Researcher: The target is a Lin0512 family protein, with the sequence MKQVMFVELGMGVDLHGQDVTKAAVRAVRNAIERNSMPGMRALVDGDTGRMQVRVHLAVPADADRLDHEAVKAVFPYGAVSIQVTSGGMLAPSGIFLADKNDRNEQIYVVNAAVEVGI

The starting minibinder is FSDEAALQLLAHMQGILATAQRKFAAGMPANVDILKDGRNQPQSAIVILEAEKNPNQDILEGHRRVYRGWEVLIAKAKKRNQ

Modelled complex:
């Protein structure tokens, strides 16, 4: 990425089921849910193929199970790359809900930093 | 949960709903499956809080209000998408 136009921060949680992909998708949606992407579209005057999107995910567990394509699908355009690092949080809920596909009592918290530019 | 962590989670859930409501009011496309995922979050929080021995009732009611807000938004989105 030759020039970063903006950086957005987001947080995503999965309260049950320990689904790192759901938490990550929620984190990147949270990061861009303000009007960042419409503003970037205007800047490139419809040439969205010139946009570069770098997604930094801080993941507390199951990084090897993260579905990168599900995260990329959040972005309507741009060349999207994902970098995953250790981070985020495991927070104990104290409750196990088998009917919610829990594997343990941990809440997954994922943090995202989304860099957008040219 | 400490009360502070639970309040931060509620504030986060309120912010997600408020943003979705603002986008819908601005006429932006509304994907019902994404809105349902938004509703699932306060629903999960309610289930956790209802399972606690002595849940904070104000926080529990806060998540119930967020859940109802999602229900209204989903109904509006389905109608507009028809």
């Amino acid at each position: 990425m030759k020039q970063v136009m903006f950086v957005e921060l987001g947080m995503g949680v999965d309260l049950h089921g320990q689904d790192v992909t759901k938490a990550a998708v929620r984190a990147v949606r949270n990061a861009i849910e303000r009007n960042s992407m419409p503003g970037m579209r205007a800047l490139v005057d419809g040439d969205t193929g010139r946009m570069q999107v770098r997604v930094h995910l801080a993941v507390p567990a199951d990084a090897d199970r993260l579905d990168h394509e599900a995260v990329k699908a959040v972005f309507p355009y741009g060349a999207v790359s994902i970098q995953v690092t250790s981070g985020g949080m495991l927070a104990p809920s104290g409750i196990f809900l088998a009917d919610k596909n829990d594997r343990n009592e941990q809440i997954y918290v994922v943090n995202a930093a989304v860099e957008v530019g040219i | 949960f400490s009360d502070e962590a639970a309040l931060q989670l509620l504030a986060h859930m309120q912010g997600i709903l408020a943003t979705a409501q603002r986008k819908f009011a601005a006429g932006m496309p509304a994907n019902v499956d994404i809105l349902k995922d938004g509703r699932n979050q306060p629903q999960s929080a309610i289930v956790i809080l209802e399972a606690e021995k002595n849940p904070n009732q104000d926080i529990l009611e806060g998540h119930r209000r967020v859940y109802r807000g999602w229900e209204v938004l989903i109904a509006k989105a389905k109608k507009r998408n028809q």

Modeller: Every structure and effect on binding here is computed, so each is a plausible estimate and none is a measurement.

Researcher: In the first trial, could Gln41Tyr cost the binder some of its grip on the target?

Modeller: Yes, the predicted grip loosens sharply. Gln41, in the binder's second helix, rests against target Arg26, while the tyrosine variant has no reliable placement. The ring may be too bulky there. The starting design remains the reference, meaning the best so far, on which each trial builds.

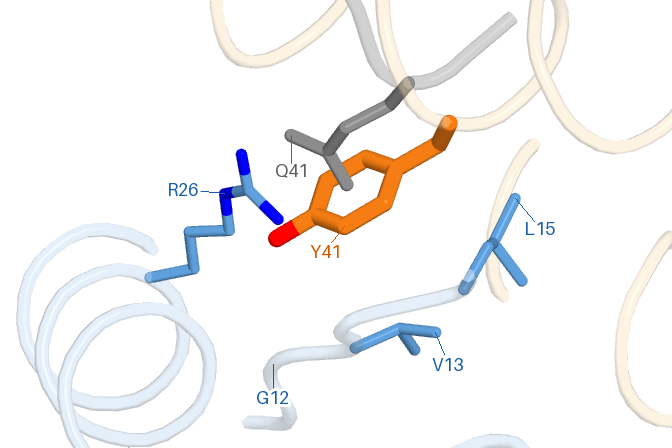
Gln41Tyr near target Val13, Leu15 and Arg26, with the old side chain gray, the new one orange and target residues blue. The close-ups each come from a single predicted structure, whose polar contacts are dashed; a bond that most other predictions lack is treated as absent in the text.

Researcher: Does the variant with Ala5Leu and Ser44Glu retain less affinity than the reference?

Modeller: No, it is predicted to hold more, and both edits carry forward. In the first helix, Ala5 makes no steady contact, while Leu5 grazes target Ala91. In the second, Glu44 keeps serine's contacts with target Leu15 and His16 and adds a salt bridge to Arg26, despite the target's negative Asp14 nearby. Binder Phe1 also gains packing and a backbone hydrogen bond with target Ser93, and binder Leu9 meets target Val13. The salt bridge plausibly helps, but neither edit is tested alone.

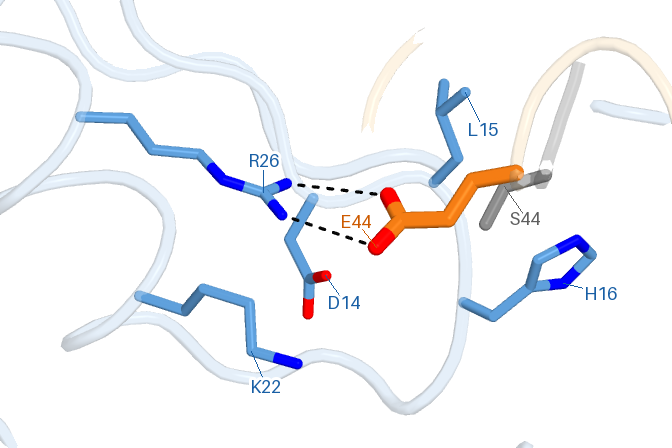
Ser44Glu among target Asp14, Leu15, His16 and Arg26.

Researcher: In which direction does Asp37Leu push binding?

Modeller: Steeply downward, in the prediction. Asp37, in the second helix, forms a salt bridge with target Arg26. Leucine has no charge to offer, which probably explains why the variant finds no convincing fit.

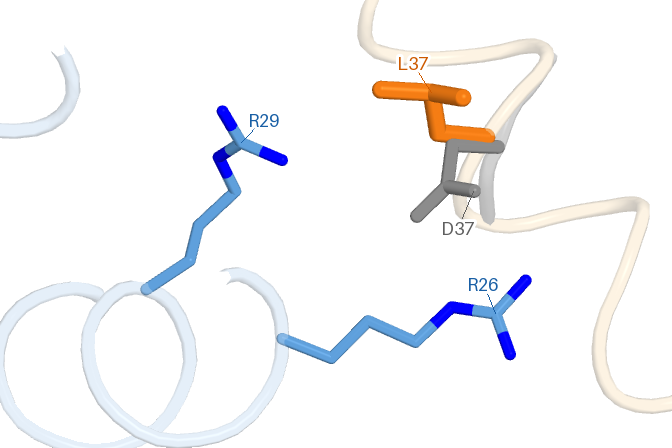
Asp37Leu, laid onto the earlier design's pose, beside target Arg26 and Arg29.

Researcher: Could Phe1Tyr with Ile34Leu weaken the binder's hold?

Modeller: Yes, the modelled hold is far weaker. Phe1, in the binder's opening loop, touches target Ser93 and Ile107, and Ile34, in the second helix, lies against target Arg29. The variant's position is uncertain, and the blame cannot be divided between the edits.

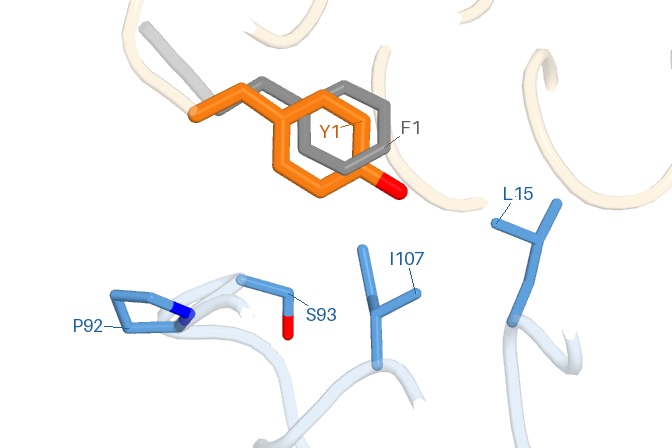
Phe1Tyr near target Pro92, Ser93 and Ile107.

Researcher: Does the Ile34His variant keep less affinity than the reference?

Modeller: No, its expected affinity is about the same, and the reference stands. Histidine leans on target Arg29 as isoleucine does, suggesting that this contact does not require an aliphatic side chain.

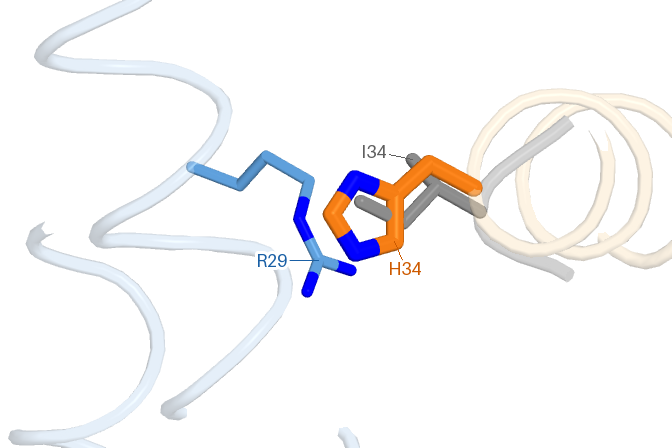
Ile34His beside target Arg29.

Researcher: Which way does Ile48Trp move binding?

Modeller: Predicted binding falls a long way. Ile48, in the second helix, nestles among target Leu15, His16, Ser93 and Ile95. With tryptophan, no dependable arrangement emerges, perhaps because its double ring overfills that space.

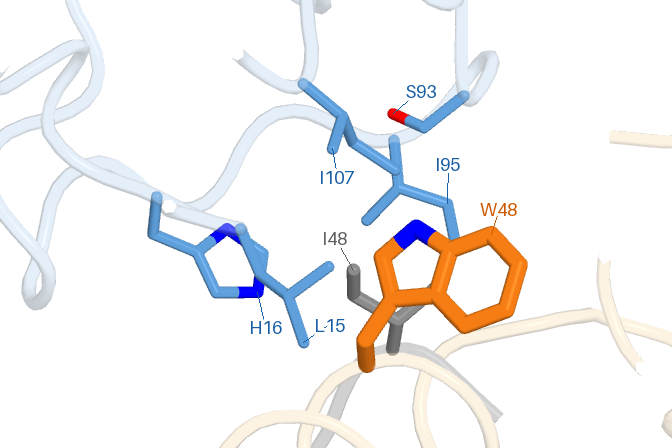
Ile48Trp among target Leu15, His16, Ser93 and Ile95.

Researcher: Could Gln41Phe cost the binder some grip?

Modeller: Yes, a great deal of its computed grip. Glutamine's contact with target Arg26 gives way to an unresolved complex. Phenylalanine fares like tyrosine, so tyrosine's hydroxyl is unlikely to be the main problem.

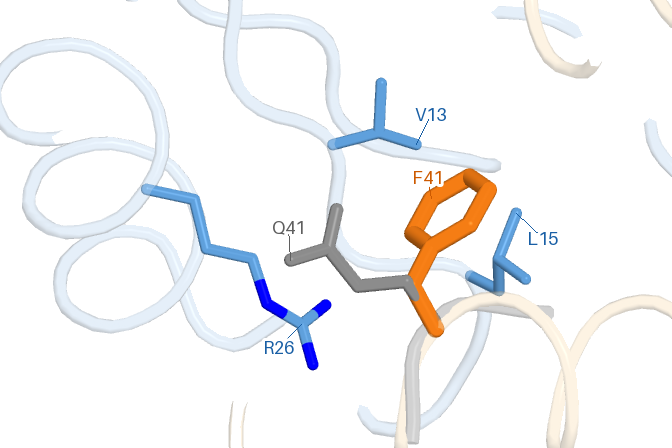
Gln41Phe near target Val13, Leu15 and Arg26.

Researcher: Does Asp37Asn leave less affinity than the reference has?

Modeller: Yes, far less is predicted, and the binder cannot be placed with confidence. Asparagine is close to aspartate in shape but cannot form the salt bridge to target Arg26. Together with the leucine result, this points to the charge as what matters.

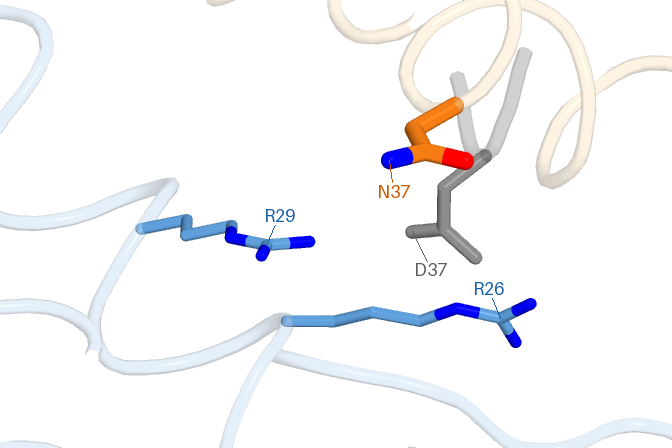
Asp37Asn beside target Arg26 and Arg29.

Researcher: In which direction do His12Ile and Gln41Glu push binding?

Modeller: Strongly downward, as modelled. In the reference, first-helix His12 lies against target Met11 and Gln41 against target Arg26, but the variant's contacts are too uncertain to read. An acid near arginine looks attractive, yet either edit could be responsible for the loss.

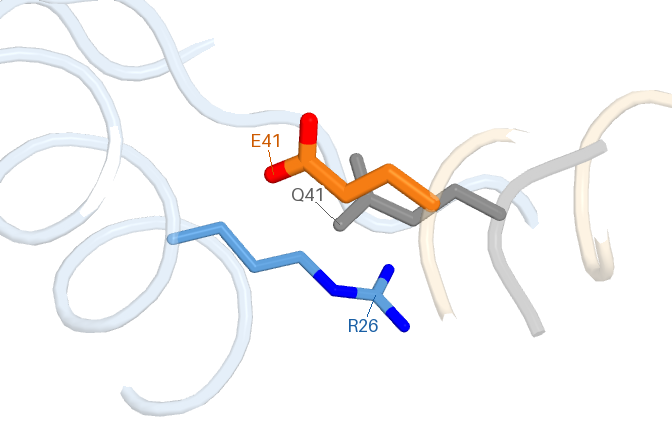
Gln41Glu beside target Arg26.

Researcher: Could Gln41Trp with Ala51Met loosen the grip?

Modeller: Yes, the expected grip is much looser. Gln41 meets target Arg26 and second-helix Ala51 meets target Ile95, whereas the enlarged pair yields no trustworthy structure. That fits the other rings at position 41, though methionine may contribute.

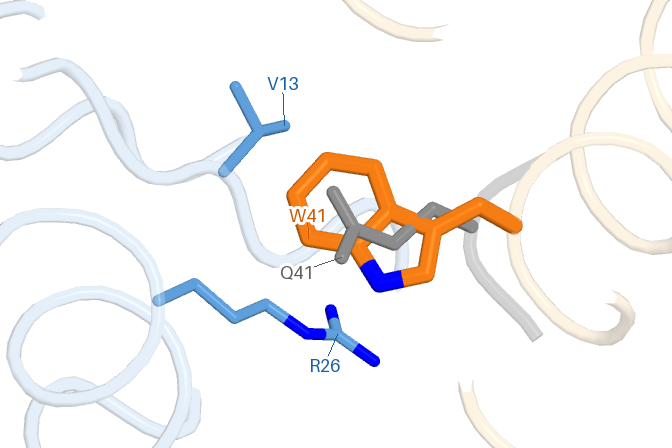
Gln41Trp near target Val13 and Arg26.

Researcher: Does the variant with Ala45Glu and Ile48Phe retain less affinity?

Modeller: Yes, much less by prediction, with no clear way of docking. In the reference's second helix, Ala45 just brushes target Leu15, which Ile48 also contacts. A charge beside that hydrophobic residue could hurt, as could a rigid ring in isoleucine's place.

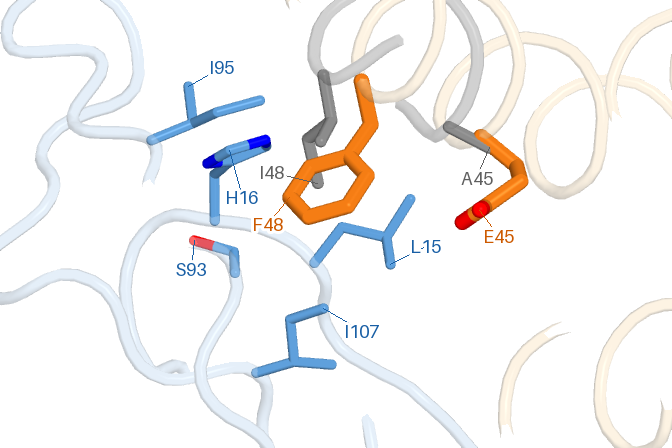
Ile48Phe and Ala45Glu near target Leu15, His16, Ser93 and Ile95.

Researcher: Where does Leu9Ile take binding?

Modeller: Predicted binding stays roughly put, and the reference keeps leucine. Leu9, in the first helix, touches target Val13 and Leu15, while isoleucine retains only Leu15. A similarly sized hydrophobic side chain seems to suffice.

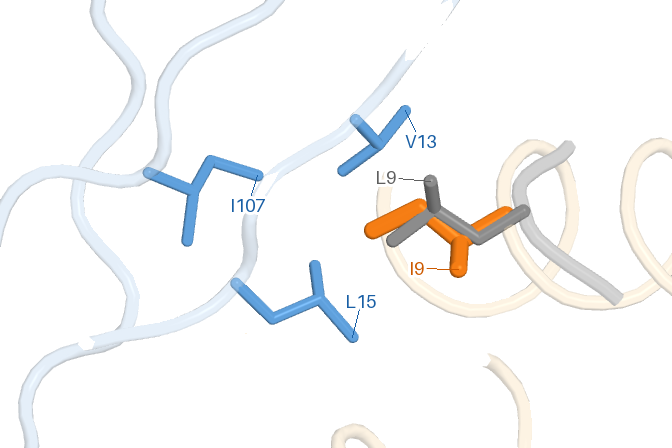
Leu9Ile near target Val13, Leu15 and Ile107.

Researcher: Could Lys23Tyr cost the binder some of its hold?

Modeller: Yes, the modelled hold weakens, though less drastically than in the earlier losses. Lys23, in the first helix, lies along target Glu33 and hydrogen-bonds to its backbone. The tyrosine variant has no settled placement, possibly because a stiff ring cannot mimic lysine's flexible reach.

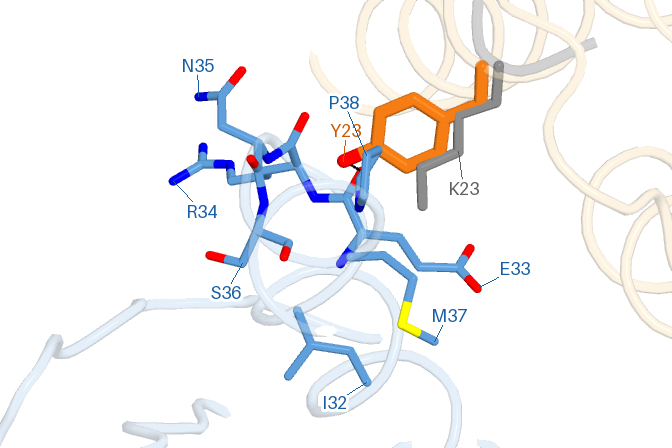
Lys23Tyr near target Glu33, Arg34 and Asn35.

Researcher: Does the Phe1Met variant retain less affinity than the reference?

Modeller: No, it is predicted to hold far more and becomes the reference. Met1 keeps the packing and backbone hydrogen bond with target Ser93 but gives up Ile107. Elsewhere, binder Met13 now touches target Leu15, and binder Glu44 hydrogen-bonds to that leucine's backbone. The flexible side chain may let the binder seat itself better.

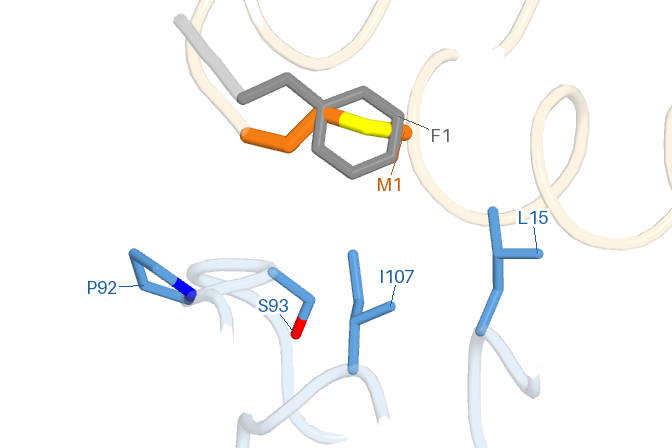
Phe1Met near target Leu15, Ser93 and Ile107.

Researcher: In which direction does Met13Arg push binding?

Modeller: Far downward, by computation. First-helix Met13 rests on target Leu15, whereas arginine only skims target Val13. A charged group probably suits this hydrophobic patch poorly.

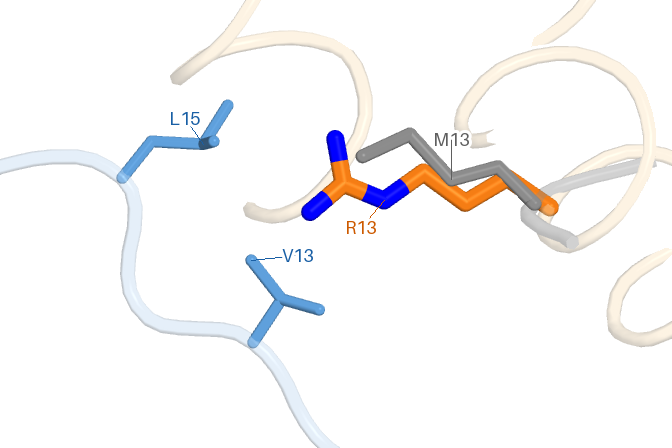
Met13Arg beside target Val13 and Leu15.

Researcher: Could Met13Phe with Val47Asp cost some grip?

Modeller: No, the predicted grip tightens, and both edits enter the reference. Binder position 13 trades target Leu15 for Val13, still a hydrophobic contact. In the second helix, Val47 merely touches target Lys100, while Asp47 forms a salt bridge with it. Binder Glu44 gains a backbone hydrogen bond to target His16, and binder Lys23 loses its packing against target Glu33. Both edits look chemically apt, but their shares are unknown.

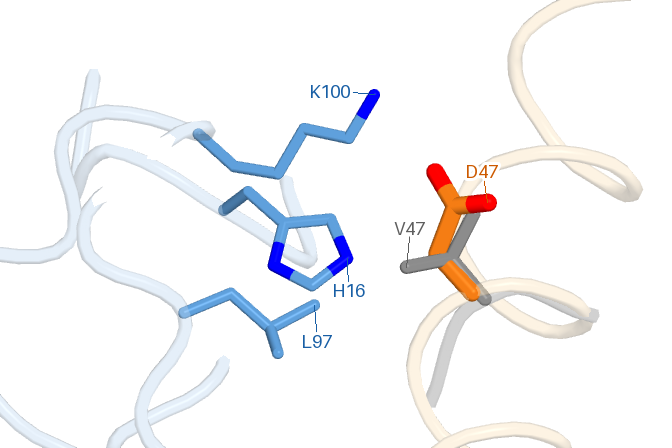
Val47Asp near target His16, Leu97 and Lys100.

Researcher: Does the variant with Ile34His and Glu52Gln keep less affinity?

Modeller: No, computed affinity is about level, so neither edit is kept. His34 preserves the contact with target Arg29 and adds a hydrogen bond to it. Binder loop residue 52 touches target Ile95 either way, while binder Ala51 loses its contact there. The gain and loss may cancel.

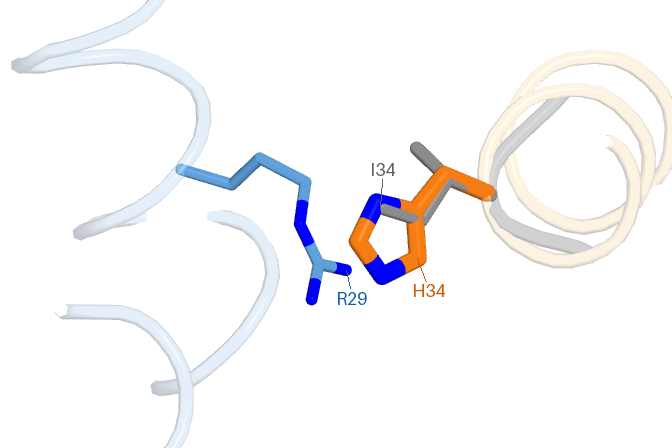
Ile34His next to target Arg29.

Researcher: Which way do Leu9Thr and Glu44Met push binding?

Modeller: Sharply downward, in the prediction. Leu9 sits against target Val13, while the smaller, polar threonine hardly reaches target Leu15. Met44 touches target Asp14, Leu15 and His16 but lacks glutamate's hydrogen bonds and its salt bridge to Arg26. New contacts from binder Met1 and Leu5 to target Ile107, and from binder Phe13 to target Leu15, apparently do not compensate. Either edit could drive the loss.

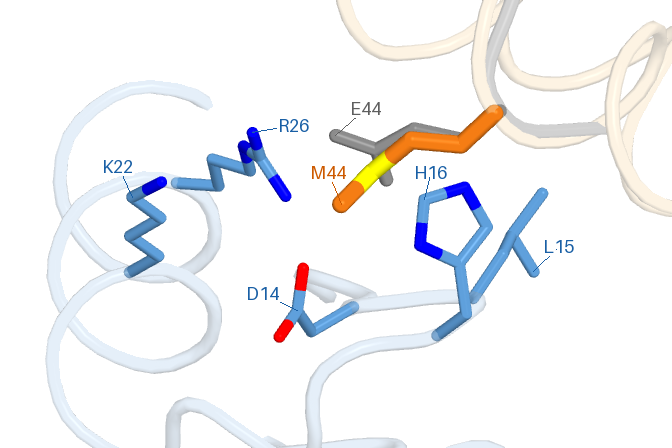
Glu44Met among target Asp14, Leu15, His16 and Arg26.

Researcher: Which design ranks best overall?

Modeller: The one carrying Phe1Met, Ala5Leu, Met13Phe, Ser44Glu and Val47Asp. It is predicted to bind far better than the start, with a confidently modelled interface. Its sequence is MSDELALQLLAHFQGILATAQRKFAAGMPANVDILKDGRNQPQEAIDILEAEKNPNQDILEGHRRVYRGWEVLIAKAKKRNQ

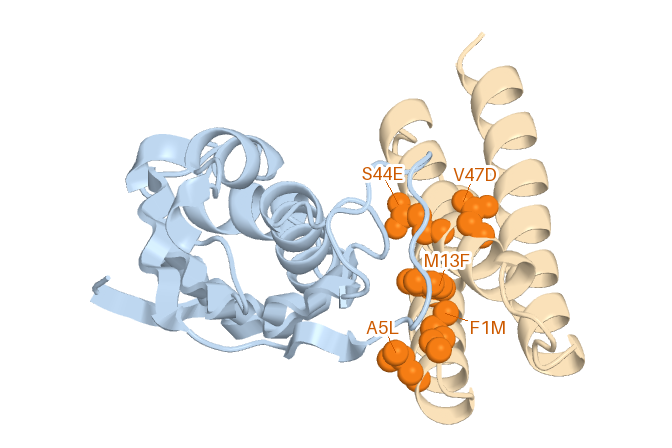
The whole final complex, with the target pale blue, the binder pale orange and side chains that differ from the start as orange spheres.

Researcher: What does this target want from a binder?

Modeller: The predictions favor acids facing its basic residues: binder Asp37 and Glu44 at target Arg26, and binder Asp47 at target Lys100. The evidence is cleanest for Asp37, since the other two arrive with companion edits.

They also favor hydrophobic side chains on the binder: methionine over phenylalanine at position 1 by target Ser93, Leu5 on target Ala91, Leu9 and Phe13 on target Val13, and Ile48 against target Leu15 and Ile95. Binder His12 and Lys23 supply hydrogen bonds to the target's backbone at Met11 and Glu33. Position 9 tolerates isoleucine, and position 34 histidine.

The predictions argue against removing the charge at 37 and against aromatic rings in place of Gln41, tryptophan at 48, tyrosine at 23 or arginine at 13.